# Fitting a nanobody to a fly cystatin

A tryptophan sits in a loop of this target, a cystatin domain-containing protein from the Schizophora group of flies. It is the only aromatic residue in a site that also takes in several strands, part of a helix and the start of the chain.

The target sequence: MATLQMTGGITPVSDLKKVEDDLKVSLSKLAAGDDGPHYTLGKIYSATVQIVQGTKTKIVADLIDRNGKTKKCGVTIWSRPWLPNGIQVTFDCDGEPQVVRTHDP

The starting binder, a 122-residue nanobody (VHH): EVQLVESGGGLVQPGGSLTLSCAASGFLFSLWIMAWYRQAPGKKRELVAGIALYSATLYMDSVKGRFTISRDNAKNSVYLQMNSLRAEDTAVYYCARLYTMDPDDENYVDSWGQGTLVTVSS

This is the structural model for those sequences.
């Protein structure tokens, strides 16, 4: 099973409730900062998780800006809880440059 | 202060079942990768099973289908359900907090519990 070895493998998340809760926390923390981005969460379509140094979670979701405009985005949360500012959030929204931010766990 | 306290070890017959528990405190439990390791007499400590965020899991091949790792973030606890136990499962089982899961390198372990003994004997 060398080609199917799951060390560092990408696993779909079947129960999106905890993902939703964690993403809302990250969005809220970033929206409170001057630099933003300033999004609230719409629908989550899917998520995967990968064990790396820490955990990377890739989420496909709708994000809603301050004007009420909805954007479809890939959001990657890289959680390294032993680091200061150890939660890194990457936003890949359709038609926009990538945005990278961090916050404390 | 980080604390990991294992419980649930004991003597069990081959084919039997046992549930190990690990109560965690002193850190943001839900954000950490947790694992069970074991050490049989005269052997190196080895990864048994690990669980990351959103219940992503990894198992060593010899326990797949027999052992199930789970976590309850509300109770800051990680569990190992051990079924169809065999004599070779006899070991001290350790709860661990990890930076990552690498089956070949214990240096990725941040913190260990004190261990709980499981003896599988006819």
């Amino acid at each position: 099973m060398a080609t199917l070895q799951m060390t560092g493998g990408i696993t779909p998340v079947s129960d999106l409730k905890k993902v939703e809760d964690d993403l809302k926390v990250s969005l809220s923390k970033l929206a409170a900062g001057d630099d933003g981005p300033h999004y609230t969460l719409g629908k989550i379509y899917s998520a995967t998780v990968q064990i790396v140094q820490g955990t990377k979670t890739k989420i496909v979701a709708d994000l809603i800006d301050r004007n009420g405009k909805t954007k479809k985005c890939g959001v990657t949360i890289w959680s390294r809880p032993w680091l200061p500012n150890g939660i890194q959030v990457t936003f890949d929204c359709d038609g926009e440059p990538q945005v990278v931010r961090t916050h404390d766990p | 202060e980080v604390q990991l306290v294992e419980s649930g070890g004991g003597l069990v017959q081959p084919g039997g079942s046992l549930t190990l528990s690990c109560a965690a405190s002193g850190f943001l439990f839900s954000l950490w990768i947790m694992a069970w390791y074991r050490q049989a007499p005269g052997k190196k400590r080895e990864l048994v099973a690990g669980i990351a965020l959103y219940s992503a899991t990894l198992y060593m091949d010899s326990v797949k289908g027999r052992f199930t790792i789970s976590r309850d973030n509300a109770k800051n606890s990680v569990y190992l359900q051990m079924n169809s136990l065999r004599a070779e499962d006899t070991a001290v089982y350790y709860c661990a907090r990890l930076y990552t899961m690498d089956p070949d390198d214990e240096n990725y372990v941040d913190s260990w519990g004190q261990g709980t003994l499981v003896t599988v004997s006819s």

Every structure and binding effect described here is a prediction, and nothing has been measured. Residues are numbered sequentially along each chain, without an antibody numbering scheme.

In the starting model, the binder's CDR1 loop lies against the target's Pro81, Trp82 and Pro105. CDR2 reaches across the strands to the helix, while CDR3 hydrogen-bonds to the target's backbone at Val52 and Gly54. Each design is made from the best one so far, called the reference, and compared with it.

## Around the three binding loops

The first design, W32E+A52M, underperforms the starting nanobody in silico by a wide margin. In the reference, Trp32 of CDR1 rests against the target's Pro81 and Trp82, and Ala52 of CDR2 sits on the target's Ile51. The variant cannot be placed on the target reliably. Glutamate probably makes a poor partner for those rings, and methionine may be too long for the alanine's space, but neither change can be blamed alone.

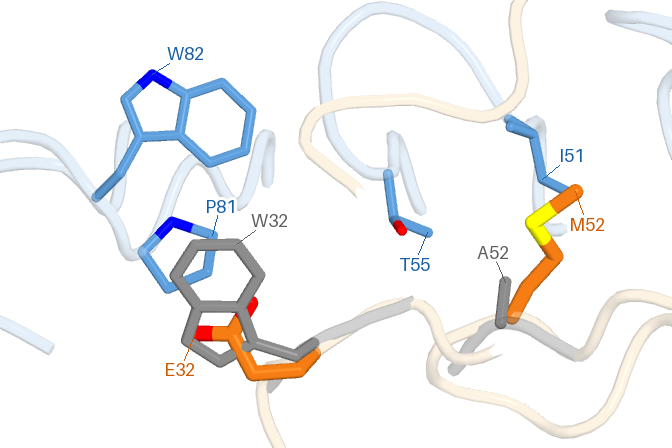
W32E+A52M laid onto the earlier pose, with old side chains in gray, new ones in orange and the target's Ile51, Thr55, Pro81 and Trp82 in blue. The close-ups each come from a single predicted structure, whose polar contacts are dashed; the text goes by what most predictions agree on, which may be fewer bonds.

Y108K, in CDR3, underperforms in silico. The binder's Tyr108 only grazes the target's Gln53, yet with lysine there the predicted binding mode becomes uncertain. So light a contact hardly explains the loss, though the ring might help to hold CDR3 in shape.

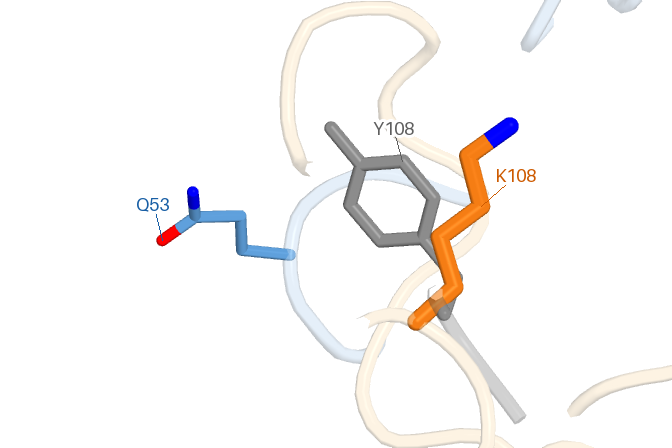
Y108K beside the target's Gln53.

With E106L, also in CDR3, the design outperforms the reference in silico. Neither glutamate nor leucine keeps a lasting contact with the target, so the interface offers no direct explanation. Removing a negative charge could alter the loop's preferred shape or its long-range electrostatics. E106L is carried forward.

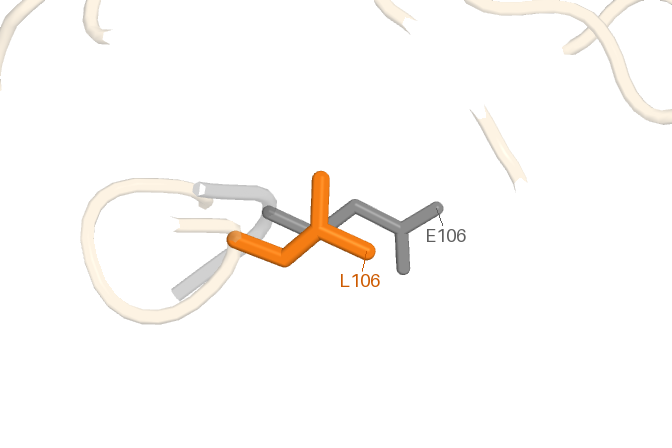
E106L, with no target residue near enough to be drawn.

## The edge of CDR2 and the CDR1 patch

L58A underperforms the new reference in silico. The binder's Leu58, in CDR2, just brushes the target's Thr7, whereas alanine lies against the target's Leu4 and Met6. The contacts do not account for this result: closer packing on the target's N-terminal segment comes here with a poorer design.

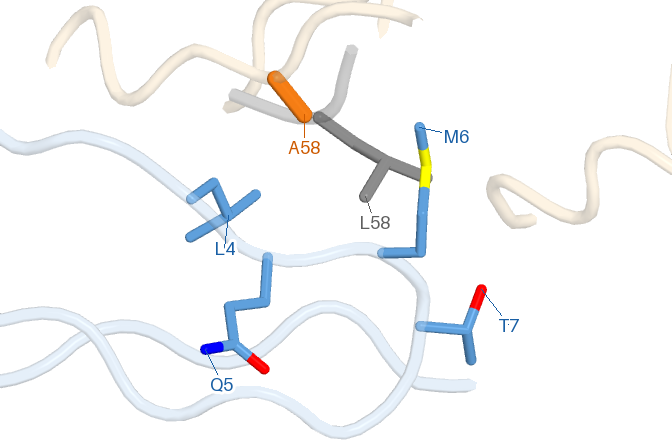
L58A alongside the target's Leu4, Gln5, Met6 and Thr7.

Next comes L31G+D105F, which underperforms heavily in silico. Leu31 of CDR1 normally leans on the target's Pro81 and Pro105, and glycine leaves only faint contact with the target's Ser79 and Pro81. In CDR3, Asp105 has no regular partner, and the phenylalanine replacing it merely skims the target's Gln53. Losing a nonpolar side chain between the proline rings is a plausible cost, although the two changes are not tested separately.

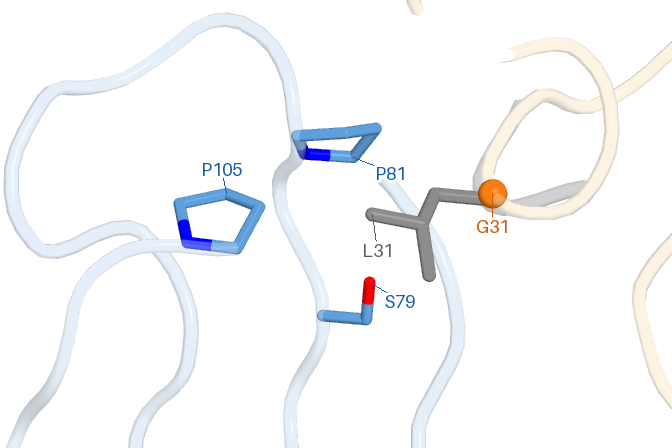
L31G near the target's Ser79, Pro81 and Pro105.

## The strands and the N-terminal segment

The pair A56V+M101L outperforms the reference in silico. In CDR2, Ala56 is only just within reach of the target's Val49 and Ile51, while the larger valine settles against the target's Thr11 and Val49. In CDR3, leucine does what Met101 does, covering the target's Ile51 and making a backbone hydrogen bond to its Thr7.

Contacts also appear elsewhere: the binder's Ile33, Leu58 and Asp61 meet the target's Thr55, Gln5 and Thr3, respectively. A snugger nonpolar fit over the strands may be the reason for the gain, but the credit belongs to the pair. Both changes join E106L in the reference.

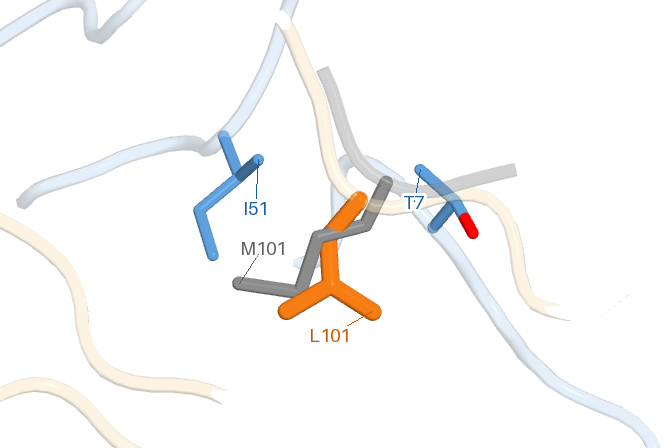
M101L with the target's Thr7 and Ile51.

L58G+P103A comes out about level with the reference in silico. The binder's Leu58, now resting on the target's Gln5, gives way to a glycine in glancing contact with the target's Met6. In CDR3, the move from proline to alanine trades a light touch on the target's Gln5 for one on Leu4. Leucine is apparently dispensable at position 58 in this combination, perhaps because the changes offset each other. Neither is kept.

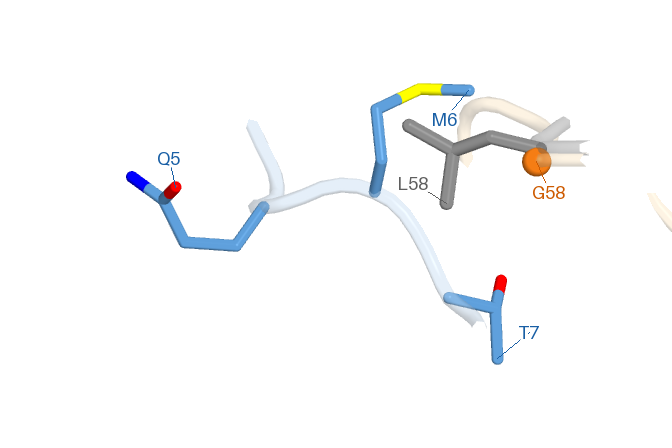
L58G next to the target's Gln5, Met6 and Thr7.

A design carrying L53I outperforms the reference in silico. Leucine at this CDR2 position contacts the target's Thr55, and isoleucine keeps that contact while also reaching the target's Val49. The two side chains are the same size, but isoleucine branches closer to the backbone, a shape that seems to suit this strand surface. L53I becomes part of the reference.

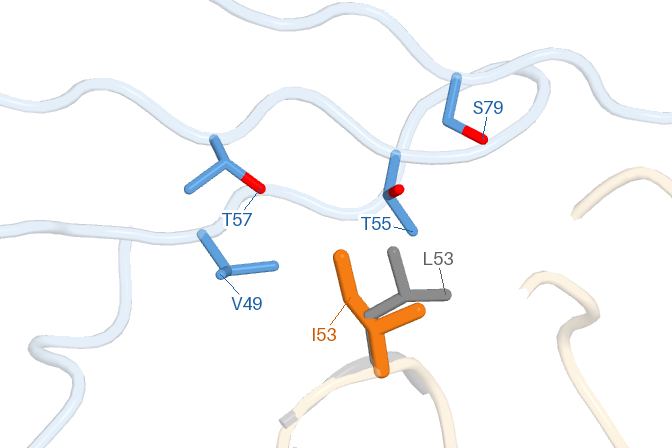
L53I among the target's Val49, Thr55, Thr57 and Ser79.

## From the helix across to Ile51 and Met6

Y54D underperforms severely in silico. The binder's Tyr54, in CDR2, lies where the helix meets the strands, against the target's Val13, Lys18, Val19, Asp22, Val49 and Thr57, and it hydrogen-bonds to Asp22. With aspartate, no dependable pose emerges. The short side chain probably cannot fill the ring's space, and it would bring a negative charge toward that of Asp22.

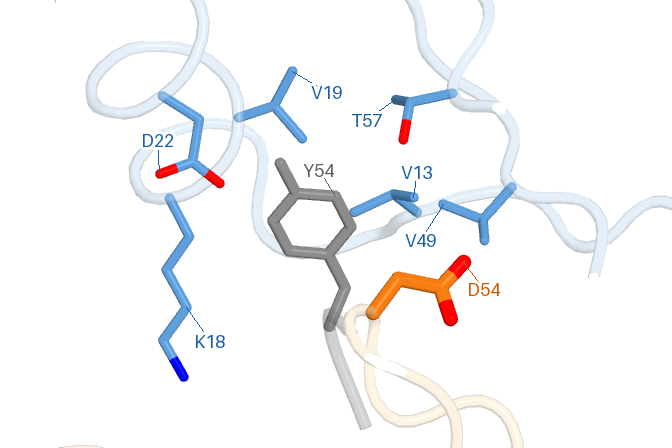
Y54D laid onto the earlier pose, surrounded by the target's Val13, Lys18, Val19, Asp22, Val49 and Thr57.

Combining two changes as I53L+L101N gives a design that greatly underperforms in silico. In the reference, the binder's Ile53 lies on the target's Val49 and Thr55, and its Leu101 on the target's Ile51. The variant's placement is too uncertain to read contacts from. I53L simply restores the previous reference, which does dock, so the loss of a clear pose points to L101N. A polar amide is presumably a poor cover for the hydrocarbon side chain of Ile51.

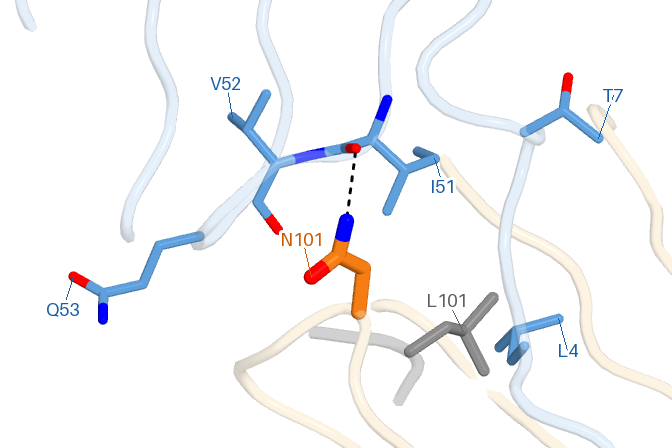
L101N with the target's Leu4, Thr7, Ile51, Val52 and Gln53.

In silico, L58K underperforms by a long way. Leucine at this CDR2 position lies against the target's Met6 in the current reference, and so does lysine, which leaves the drop unexplained by contacts. A positive charge may be unwelcome beside the N-terminal segment. That would fit the milder results with uncharged alanine and glycine, though those come from different backgrounds.

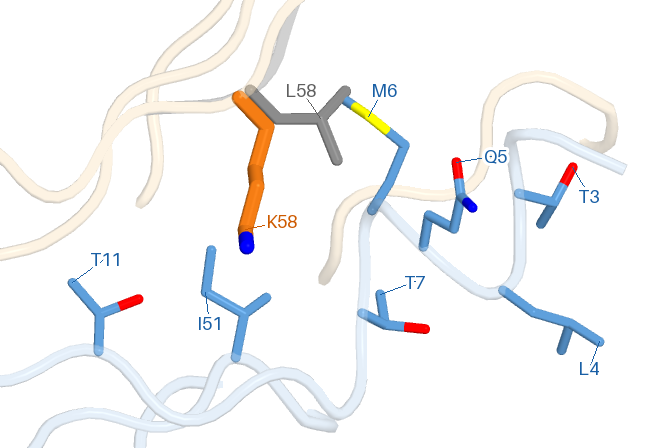
L58K beside the target's Thr3 to Thr7 stretch, Thr11 and Ile51.

Y54R, back in the middle of CDR2, strongly underperforms in silico. The tyrosine's packing between helix and strands and its hydrogen bond to the target's Asp22 give way to a complex that cannot be modelled with confidence. Arginine could in principle pair with Asp22, but it would also sit near the target's Lys18 and a cluster of valines. Since both charges fare badly here, the pocket seems to prefer a neutral ring with a polar tip.

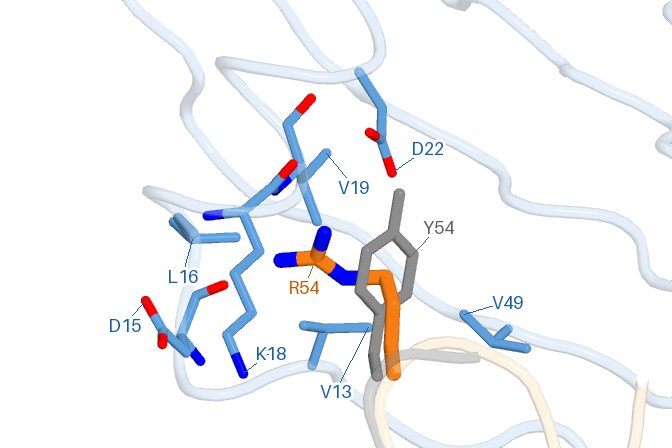
Y54R laid onto the earlier pose, near target residues including Val13, Lys18, Val19, Asp22 and Val49.

## Trp82 and the turn from Ile51 to Thr55

The single change Y99L underperforms markedly in silico. Tyr99 of CDR3 lies against the target's Trp82, and its backbone hydrogen-bonds to that of the target's Gly54. Leucine keeps both interactions, but the binder shifts on the target. A flat aromatic ring may seat against the tryptophan in a way that a branched side chain cannot.

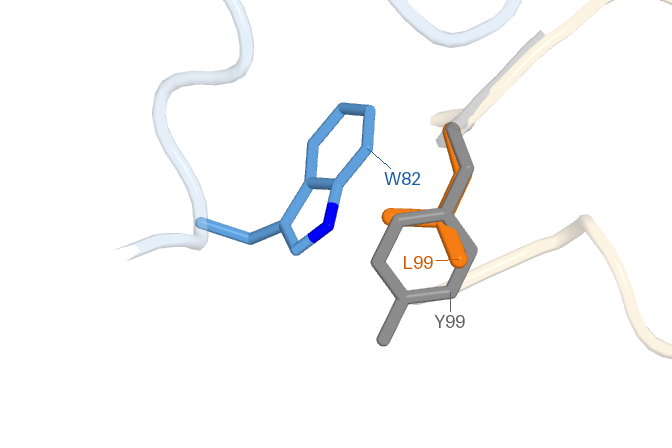
Y99L against the target's Trp82.

At the same position, Y99A also underperforms by a large margin in silico. Alanine retains the backbone bond to the target's Gly54 and contact with Trp82, but the binder's Ile33 loses its packing against Gly54. The backbone bond survives both replacements, which suggests that much of this position's value lies in the tyrosine side chain.

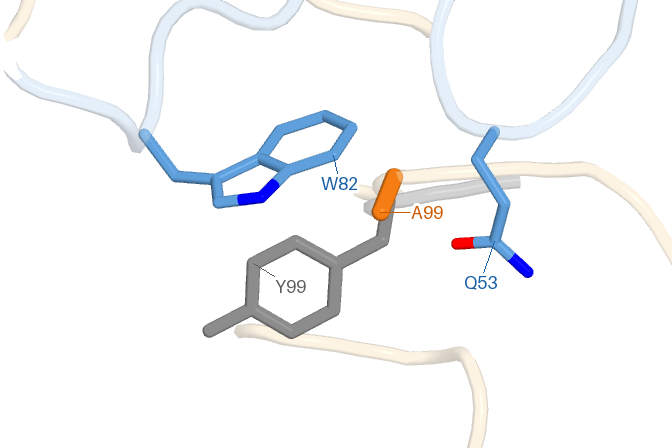
Y99A with the target's Gln53 and Trp82.

One residue along CDR3, T100D underperforms sharply in silico. The binder's Thr100 hydrogen-bonds to the backbone of the target's Val52, and the aspartate variant finds no convincing docking position. Threonine's hydroxyl can donate a hydrogen bond, whereas a charged aspartate side chain can only accept one. If the partner is the backbone carbonyl, the change would turn an attraction into a repulsion.

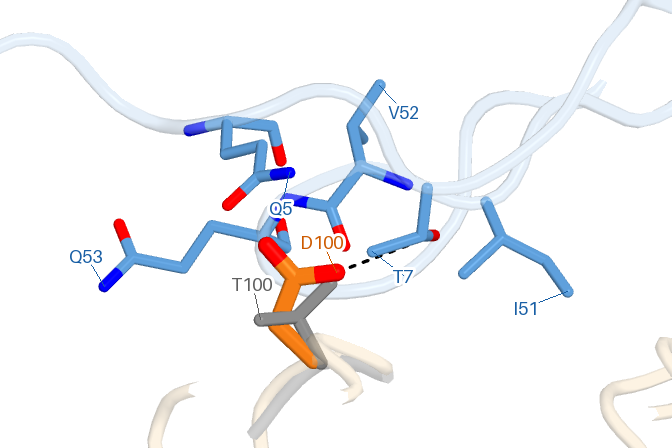
T100D near the target's Gln5, Thr7, Ile51, Val52 and Gln53.

With A52H in CDR2, the design substantially underperforms in silico. The binder's Ala52 contacts just the target's Ile51. Histidine adds packing on the target's Val49 and Thr55 and a hydrogen bond to Thr55, and the binder's Ser30 gains a backbone hydrogen bond to the target's Lys18.

However, the binder's Ile33 comes away from the target's Thr55, and its Ile53 from the target's Val49. The larger ring appears to win its contacts by displacing well-fitted neighbors. A need for a small residue here would also agree with the earlier design containing A52M.

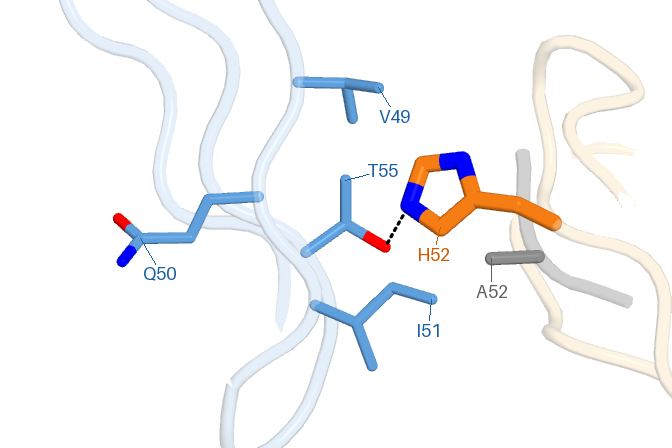
A52H against the target's Val49, Gln50, Ile51 and Thr55.

## The whole interface

The best design of the series carries L53I+A56V+M101L+E106L. It far outperforms the starting nanobody in silico, and its interface is predicted with confidence.

Its sequence: EVQLVESGGGLVQPGGSLTLSCAASGFLFSLWIMAWYRQAPGKKRELVAGIAIYSVTLYMDSVKGRFTISRDNAKNSVYLQMNSLRAEDTAVYYCARLYTLDPDDLNYVDSWGQGTLVTVSS

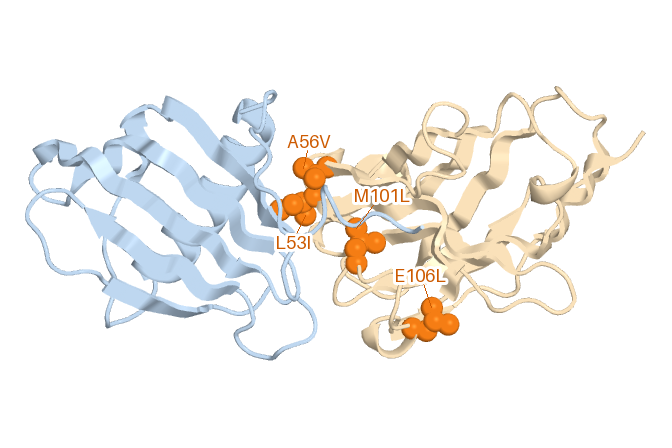
The whole final complex, with the target in pale blue, the binder in pale orange and the side chains that differ from the start as orange spheres.

## What this target wants from a binder

The predictions favor tyrosine at binder positions 54 and 99. Tyr54 fills the space between helix and strands and bonds to the target's Asp22, while Tyr99 meets the target's Trp82. Beside it, neutral Thr100 is preferred over aspartate for bonding to the backbone of the target's Val52.

Over the target's Val49, Ile51 and Thr55, the models favor nonpolar side chains of well-matched size: a small alanine at binder position 52, isoleucine at 53, and valine at 56 together with leucine at 101. The binder's Leu31 and Trp32 look worth keeping against the target's prolines and Trp82, though that evidence comes only from paired changes. Away from the main contacts, leucine is favored over glutamate at 106 and tyrosine over lysine at 108, for reasons that remain unclear.

The changes to avoid, by these predictions, are a charge at binder position 54, lysine at 58, aspartate at 100, a polar amide at 101, bulk at 52 and loss of the ring at 99. Added contacts alone are a poor guide to predicted binding, and the favored side chains fit their own space while leaving their neighbors' packing intact.